# Refining a nanobody against a phasin domain

The starting design is a 119-residue nanobody whose three binding loops, CDR1 to CDR3, lie across helices of a phasin domain-containing protein from Cyanophyceae. All structures and binding outcomes here are computed predictions, not experimental measurements.

Target sequence: MEENSMPHEVAKERTQLAMEHARLAERHGMQLVERGKTLQQSASSQAAGQFIERQGELVQQHAKNAFELAKTAFESSGEAANQAYEASVEEHSKATEEYTKAIREFAELAQDHIEQSQARIKEVK

Starting nanobody: EVQLQESGGGLVQAGGSLRLSCAASGRTDGTVLMGWFRQAPGKEREFVAEIIVDFGYTYYADSVKGRFTISRDNAKNTVYLQMNSLKPEDTAVYYCAALSLGETIEYYWGQGTQVTVSS

Predicted complex (target, then binder):
């Protein structure tokens, strides 16, 4: 009996879930692009909008890459499936990193609005 | 559109622990971030911790890193703040916050829960 058992192949359920998560990430990237373009219609948020649009494009690129790699893993076997799955996880991680940067920019915009309102109240009194 | 309900505040001695909860209801499908802010008497509201809803990434103010942990129950739209090694400086009203990307980009806020850390 073979004692050097091969590492277990990544489960097809995991590769299918990775494809679904990549599609969700792509939709999030698309939403960021649309929101970034809307923000650019106002001078006060033009720079933030440009940044968010850029981050949304990066999210889409990495999400699409993650999807294709997860699909390759689903359609493959053995080491090829494992390598494609690991690459898919890495691309998904890059997508989430870029998404996170965009969400923090939205948070900064919301906080800046609160600070400006507080400054106006102090200036009146 | 989003309603937030905090719970878990109270009085605790320094070095102790508390766990805050915040349940979100209403139109939560546009919520991208949930978190906690706090306001001590005579001070401005300050950031404590946040979690990115769909990806689970967390961020902390430097003053609470290593002591506080934020987490989320995806099924129930509930976030938690586990506060360990509490200090008197942590005394504040703690507010749950949700950032929604609806018609406007604004935080929705809960009513706040008091946390008091005694010496």
């Amino acid at each position: 009996m073979e004692e050097n058992s091969m590492p277990h192949e990544v489960a097809k359920e995991r590769t299918q879930l990775a494809m679904e998560h990549a599609r969700l990430a792509e939709r999030h990237g698309m939403q960021l692009v649309e929101r970034g373009k809307t923000l650019q219609q106002s001078a006060s948020s033009q720079a933030a909008g440009q940044f968010i649009e850029r981050q949304g494009e990066l999210v889409q690129q990495h999400a699409k890459n993650a999807f294709e790699l997860a699909k390759t893993a689903f359609e493959s076997s053995g080491e090829a499936a494992n390598q494609a799955y690991e690459a898919s996880v890495e691309e998904h991680s890059k997508a989430t990193e870029e998404y996170t940067k965009a969400i923090r920019e939205f948070a900064e915009l919301a906080q800046d609005h609160i600070e400006q309102s507080q400054a106006r109240i102090k200036e009146v009194k | 559109e989003v309603q937030l309900q905090e719970s878990g505040g109270g009085l605790v001695q320094a070095g102790g622990s508390l766990r805050l909860s915040c349940a979100a209801s209403g139109r939560t499908d546009g919520t991208v971030l949930m978190g906690w802010f706090r306001q001590a008497p005579g001070k401005e509201r300050e950031f404590v911790a946040e979690i990115i809803v769909d990806f689970g990434y967390t961020y902390y103010a430097d003053s609470v890193k290593g002591r506080f942990t934020i987490s989320r129950d995806n099924a129930k739209n509930t976030v938690y703040l586990q506060m360990n090694s509490l200090k008197p400086e942590d005394t504040a009203v703690y507010y749950c916050a949700a950032l929604s990307l609806g018609e406007t980009i604004e935080y929705y806020w809960g009513q706040g829960t008091q946390v008091t850390v005694s010496s």

Numbering is sequential along each chain, with no antibody scheme. Residues belong to the binder unless labelled as the target's.

In CDR1, V32 and L33 rest on target I103. In CDR2, F55 nestles among target A25, H28, H92, T96 and Y99, D54 hydrogen-bonds to target H28, and E50 forms a salt bridge with target R104. CDR3 sets L99, L101 and I105 against target F106, while the backbone of L101 and G102 hydrogen-bonds to target R35.

Each design is made from, and compared with, the best so far, called the parent sequence.

## Position 107 and the CDR2 surface

Design 1 combines T31V and Y107K. T31 has no stable contact, and Y107 lies on target A110. The pair likely makes the nanobody a much tighter binder, and this becomes the parent sequence. V31 still lacks a partner, while K107 reaches target I114, perhaps through its hydrocarbon stem. The contacts do not readily explain so large a gain.

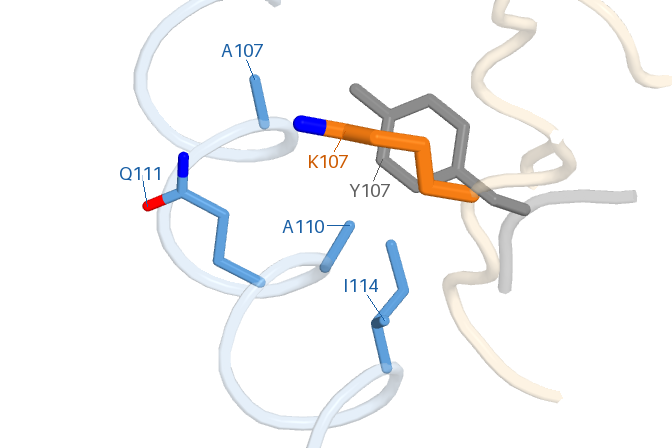
Y107K near target A110 and I114, with the old side chain gray, the new one orange and target residues blue. Only one of the repeated predictions is pictured each time, with dashes for its possible hydrogen bonds; only those that persist from model to model count as bonds in the text.

Design 2 introduces F55M, Y57E, I105D and E106Y. F55 occupies its pocket, Y57 touches target T100, I105 meets target F106, L109 and A110, and E106 hydrogen-bonds to target S117. In the model, the set seems highly unfavorable to binding and is dropped. No reliable pose emerges. Placing aspartate's charge on a nonpolar patch is one plausible cost.

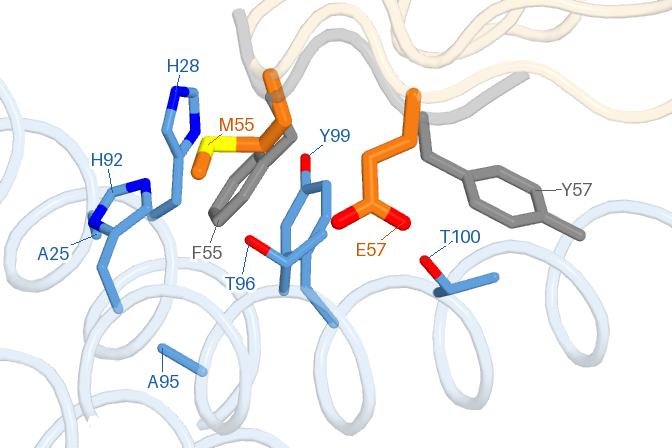
F55M and Y57E overlaid on the parent pose, near target H28, Y99 and T100.

Design 3 makes I52P and D54Y. I52 touches target Y99, T100 and I103, and D54 meets target L24 and H28. With these replacements, predicted affinity will probably decrease, so neither is kept. The binder shifts, P52 loses contact, and Y54 touches target H28 without a hydrogen bond. Either loss could matter.

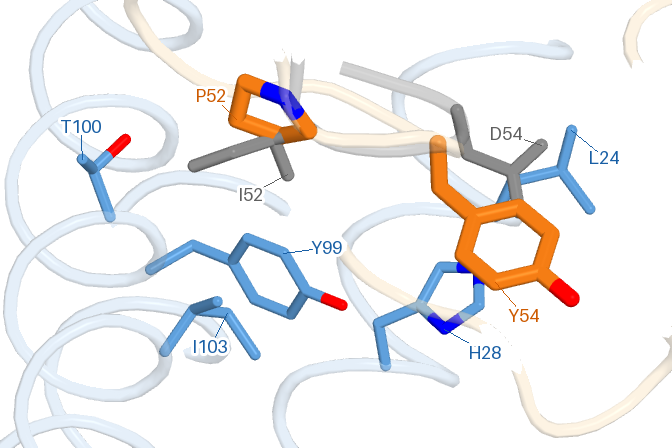
D54Y and I52P beside target H28, Y99 and I103.

Design 4 brings V32A, Y57P, S100D and K107W. V32, Y57 and K107 touch target I103, T100 and I114 respectively, while S100 has no regular partner. The computed call is better binding, making this the parent sequence. A32 only grazes the target, D100 stays free, P57 meets target T96, and W107 spans target A110, Q111 and I114. The broad indole ring may help, though its effect is not isolated.

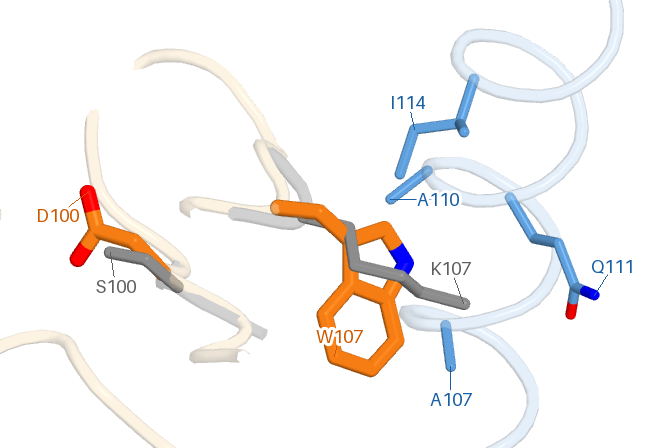
K107W and S100D, with target A110, Q111 and I114.

## The flanks of CDR2 and CDR3

Design 5 carries Y59S, G102Y, I105Q and W107L. Y59 touches target T100, the G102 backbone bonds to target R35, and I105 and W107 flank target A110. Carrying these, the binder is predicted to be severely impaired, and the parent sequence stands. The model cannot place it confidently. Losing glycine's flexibility or isoleucine's nonpolar surface may unsettle CDR3.

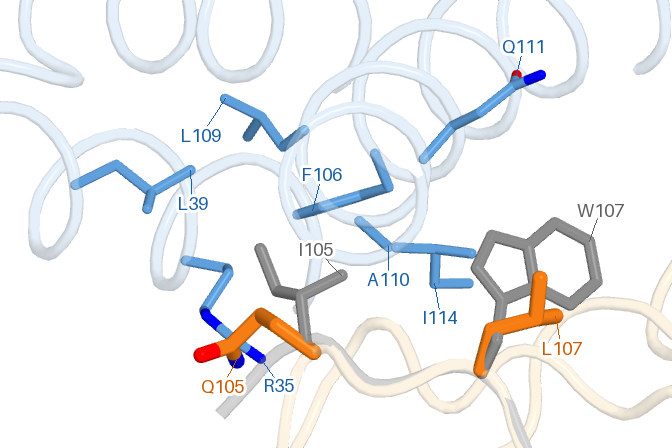
I105Q and W107L overlaid on the parent pose, near target F106, A110 and I114.

Design 6 tests D54E, P57F, T104L and W107Y. D54 bonds to target H28, P57 touches target T96, T104 brushes target R35, and W107 covers target A110, Q111 and I114. The set likely yields a much looser modelled binder and is discarded. Yet E54 keeps the hydrogen bond, F57 adds target T100, and Y107 retains tryptophan's partners. E54 no longer reaches target L24 and L104 is unengaged, but these small losses leave the result largely unexplained.

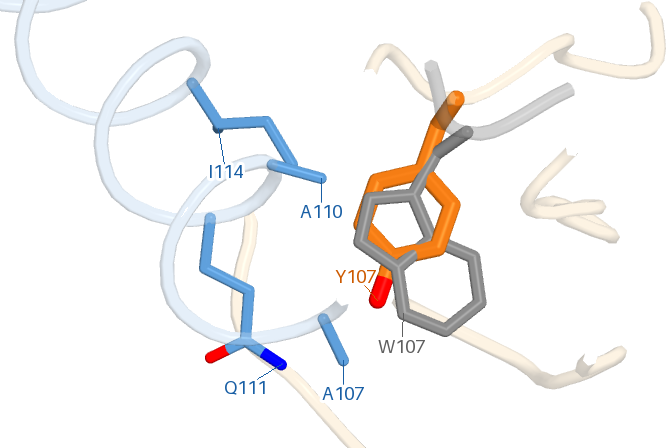
W107Y beside target A110, Q111 and I114.

Design 7 makes Y59F, E103P, T104P and W107R. Y59 rests on target T100, E103 and T104 skim target R35, and W107 covers the same patch as before. Affinity is expected to increase, and this becomes the parent sequence. P103 settles against target R35 and L101 gains target I103, although F59 and R107 make only faint contact, P104 has no steady partner, and the E50 salt bridge disappears. The adjacent prolines may stiffen CDR3 in a suitable shape.

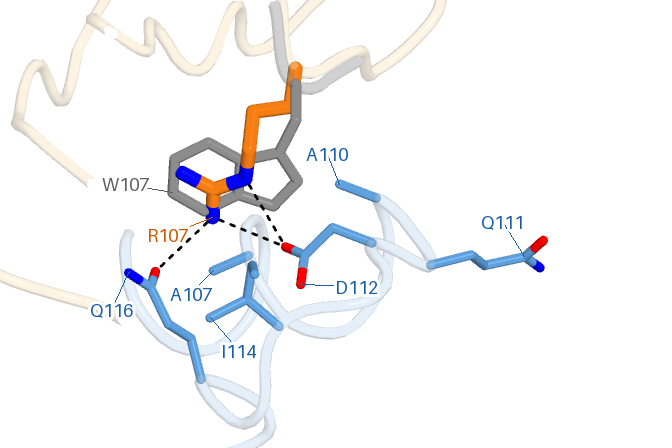
W107R near target A107, A110, Q111 and I114.

## The central nonpolar patch and target R35

Design 8 introduces E50I, F55L, P57D and L101I. E50 is now unengaged, F55 fills its pocket, P57 touches target T96, and L101 contacts target R35, I103 and F106. The predicted verdict is far worse binding, and nothing is retained. No dependable pose is found. Reshaping the nonpolar side chains at 55 and 101 may weaken both loops' fit.

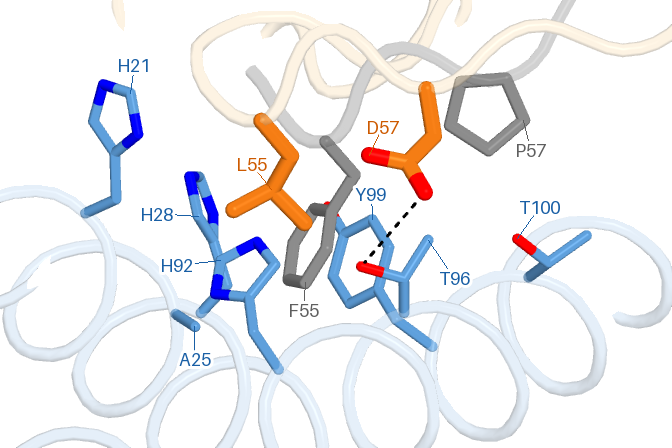
F55L and P57D near target H28, T96 and Y99.

Design 9 combines L33W, F59L, L99F and G102D. L33 touches target I103, F59 grazes target T100 and R104, L99 meets target F106 and A107, and G102 bonds to target R35. With these, the binder is greatly impaired in computed binding, and the parent sequence remains. Its placement is uncertain, but larger rings at 33 and 99 could crowd the helix.

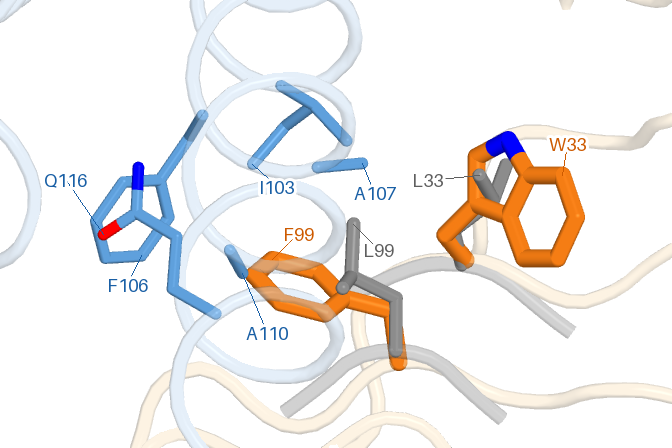
L99F and L33W near target I103, F106 and A107.

Design 10 pairs F55L with P103W. F55 contacts target A25, H28, T96 and Y99, and P103 leans on target R35. The pair is predicted to make a far looser binder and is set aside. The pose moves, L55 loses target H28, and W103 lies on target T38 and L39 instead. Leucine may underfill the pocket, or tryptophan may displace CDR3.

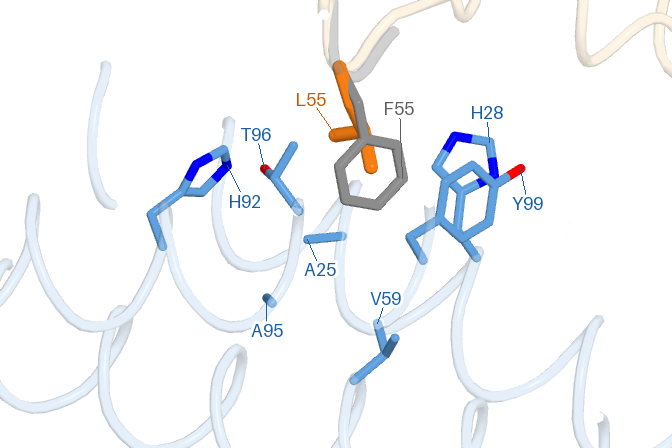
F55L among target A25, H28, T96 and Y99.

Design 11 makes F55V, G102N, P103R and I105T. F55 sits in its pocket, G102 and P103 engage target R35, and I105 covers target F106, L109 and A110. The combination seems unfavorable to modelled binding and is not kept. In a shifted pose, N102 hydrogen-bonds to target R35, but V55 loses target A25 and H28, R103 is unengaged, and T105 makes only glancing contact. Reduced nonpolar packing is a likely cause.

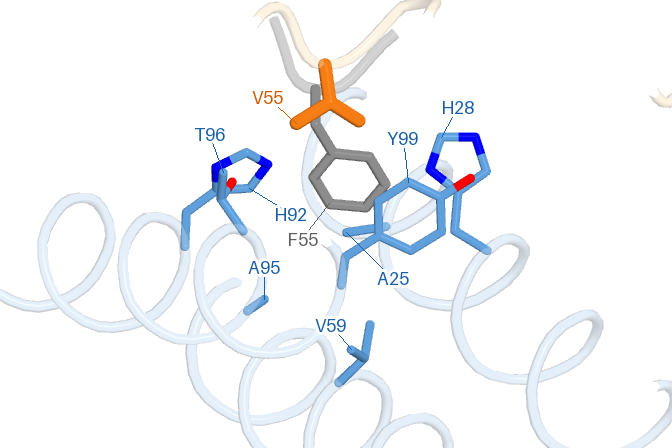
F55V among target A25, H28, T96 and Y99.

Design 12 brings L99K, L101F, I105Q and R107L. L99, L101 and I105 surround target F106, while R107 brushes target A107. Predicted affinity will probably fall sharply, so the parent sequence stays. No convincing complex results, perhaps because lysine and glutamine are costly to bury beside an aromatic, nonpolar patch.

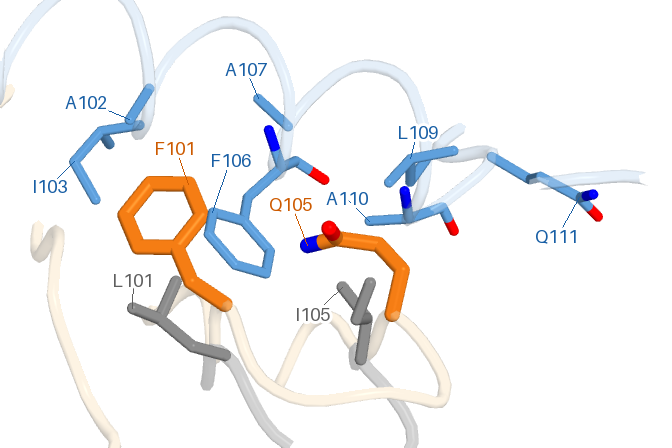
I105Q and L101F overlaid on the parent pose, near target I103, F106 and L109.

Design 13 tests I52V, D54L, L101H and P103L. I52 touches target Y99 and T100, D54 bonds to target H28, and L101 and P103 engage target R35. The computed call is much worse binding, and the set is dropped. V52 keeps its partners and H101 adds a hydrogen bond to target R35. However, the bonds from positions 54 and 102 vanish, L103 disengages, and F55 loses target H28 and Y99. These losses plausibly outweigh the new bond.

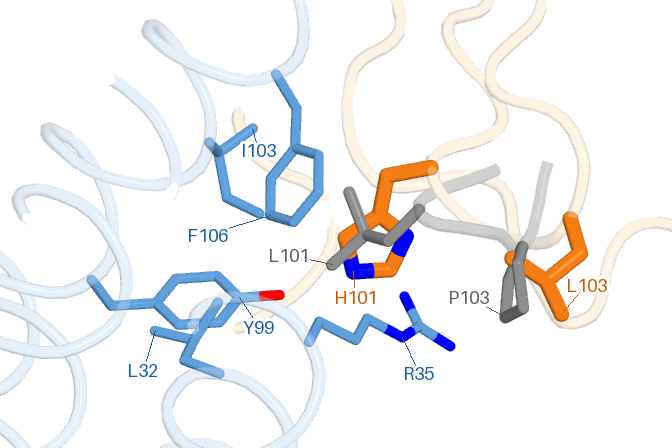
L101H and P103L near target R35, I103 and F106.

## The pocket around binder position 55

Design 14 pairs F55Y with R107K. F55 contacts target A25, H28, T96 and Y99, and R107 skims target A107. Carrying both, the binder is predicted to be strongly impaired, and neither is adopted. Y55 keeps those partners, adds target H92 and hydrogen-bonds to the target A25 backbone. K107 grazes target I114, and the E50 salt bridge returns. These contacts do not explain the decline, though burying a hydroxyl may cost more than its bond repays.

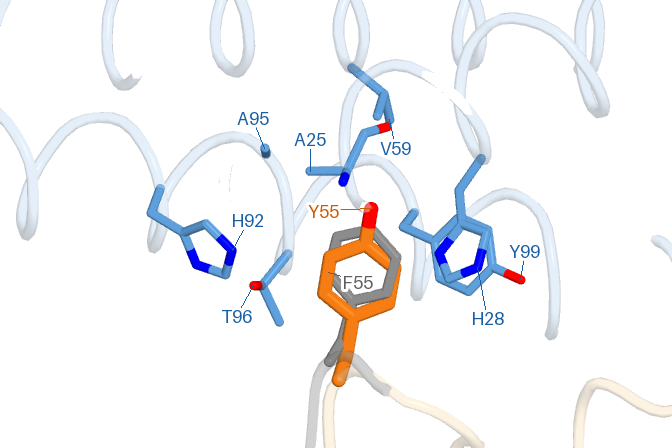
F55Y among target A25, H28, H92 and Y99.

Design 15 combines I52F and F55Y. I52 lies on target Y99 and T100, next to F55 in its pocket. The pair likely makes a much looser binder in the model and is discarded. F52 contacts target T100, I103 and R104, while Y55 retains only target T96 and Y99. The added bulk may keep the ring at 55 from seating fully.

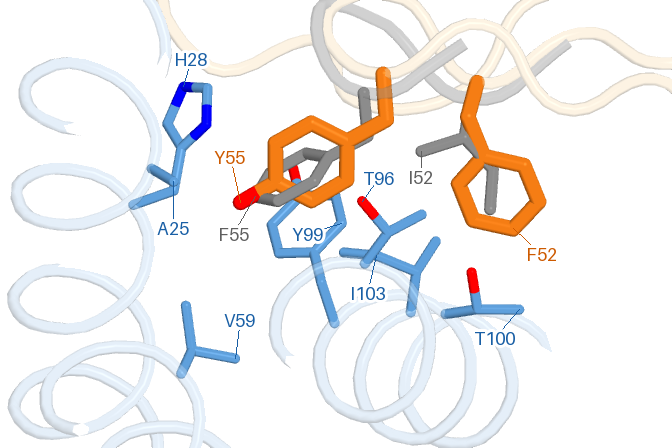
F55Y and I52F near target H28, Y99, T100 and I103.

## The whole interface

Design 7 is the best overall, with far better predicted binding than the start. It carries T31V, V32A, Y57P, Y59F, S100D, E103P, T104P and Y107R.

Final sequence: EVQLQESGGGLVQAGGSLRLSCAASGRTDGVALMGWFRQAPGKEREFVAEIIVDFGPTFYADSVKGRFTISRDNAKNTVYLQMNSLKPEDTAVYYCAALDLGPPIERYWGQGTQVTVSS

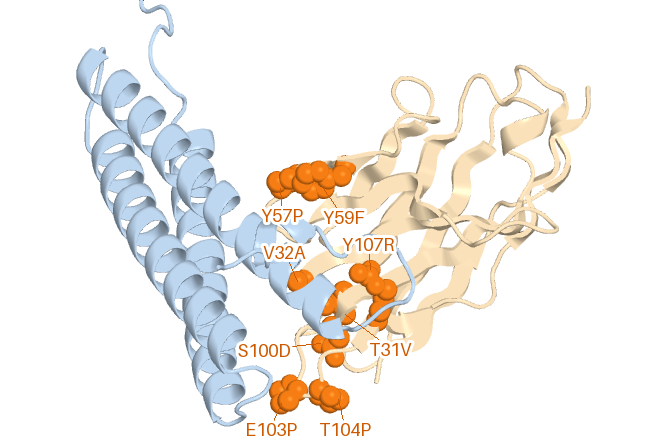
The final complex, with the target pale blue, the binder pale orange and side chains that differ from the start as orange spheres.

The predictions favor closely fitted nonpolar side chains supported by hydrogen bonds, although replacements always come in groups, so each positional preference is an inference. In CDR2, they favor phenylalanine at 55 between target H28 and Y99, aspartate at 54 to bond with target H28, and isoleucine at 52. Over target I103 and F106, they favor aliphatic residues at 33, 99, 101 and 105. Target R35 is served by the backbone of L101 and G102, followed by prolines at 103 and 104. Position 107 accepts varied side chains, and the E50 salt bridge appears dispensable.

The predictions argue against shrinking or hydroxylating F55, putting polar groups on the patch around target F106, adding rings at 33, 52, 99 or 101, and giving position 102 a side chain.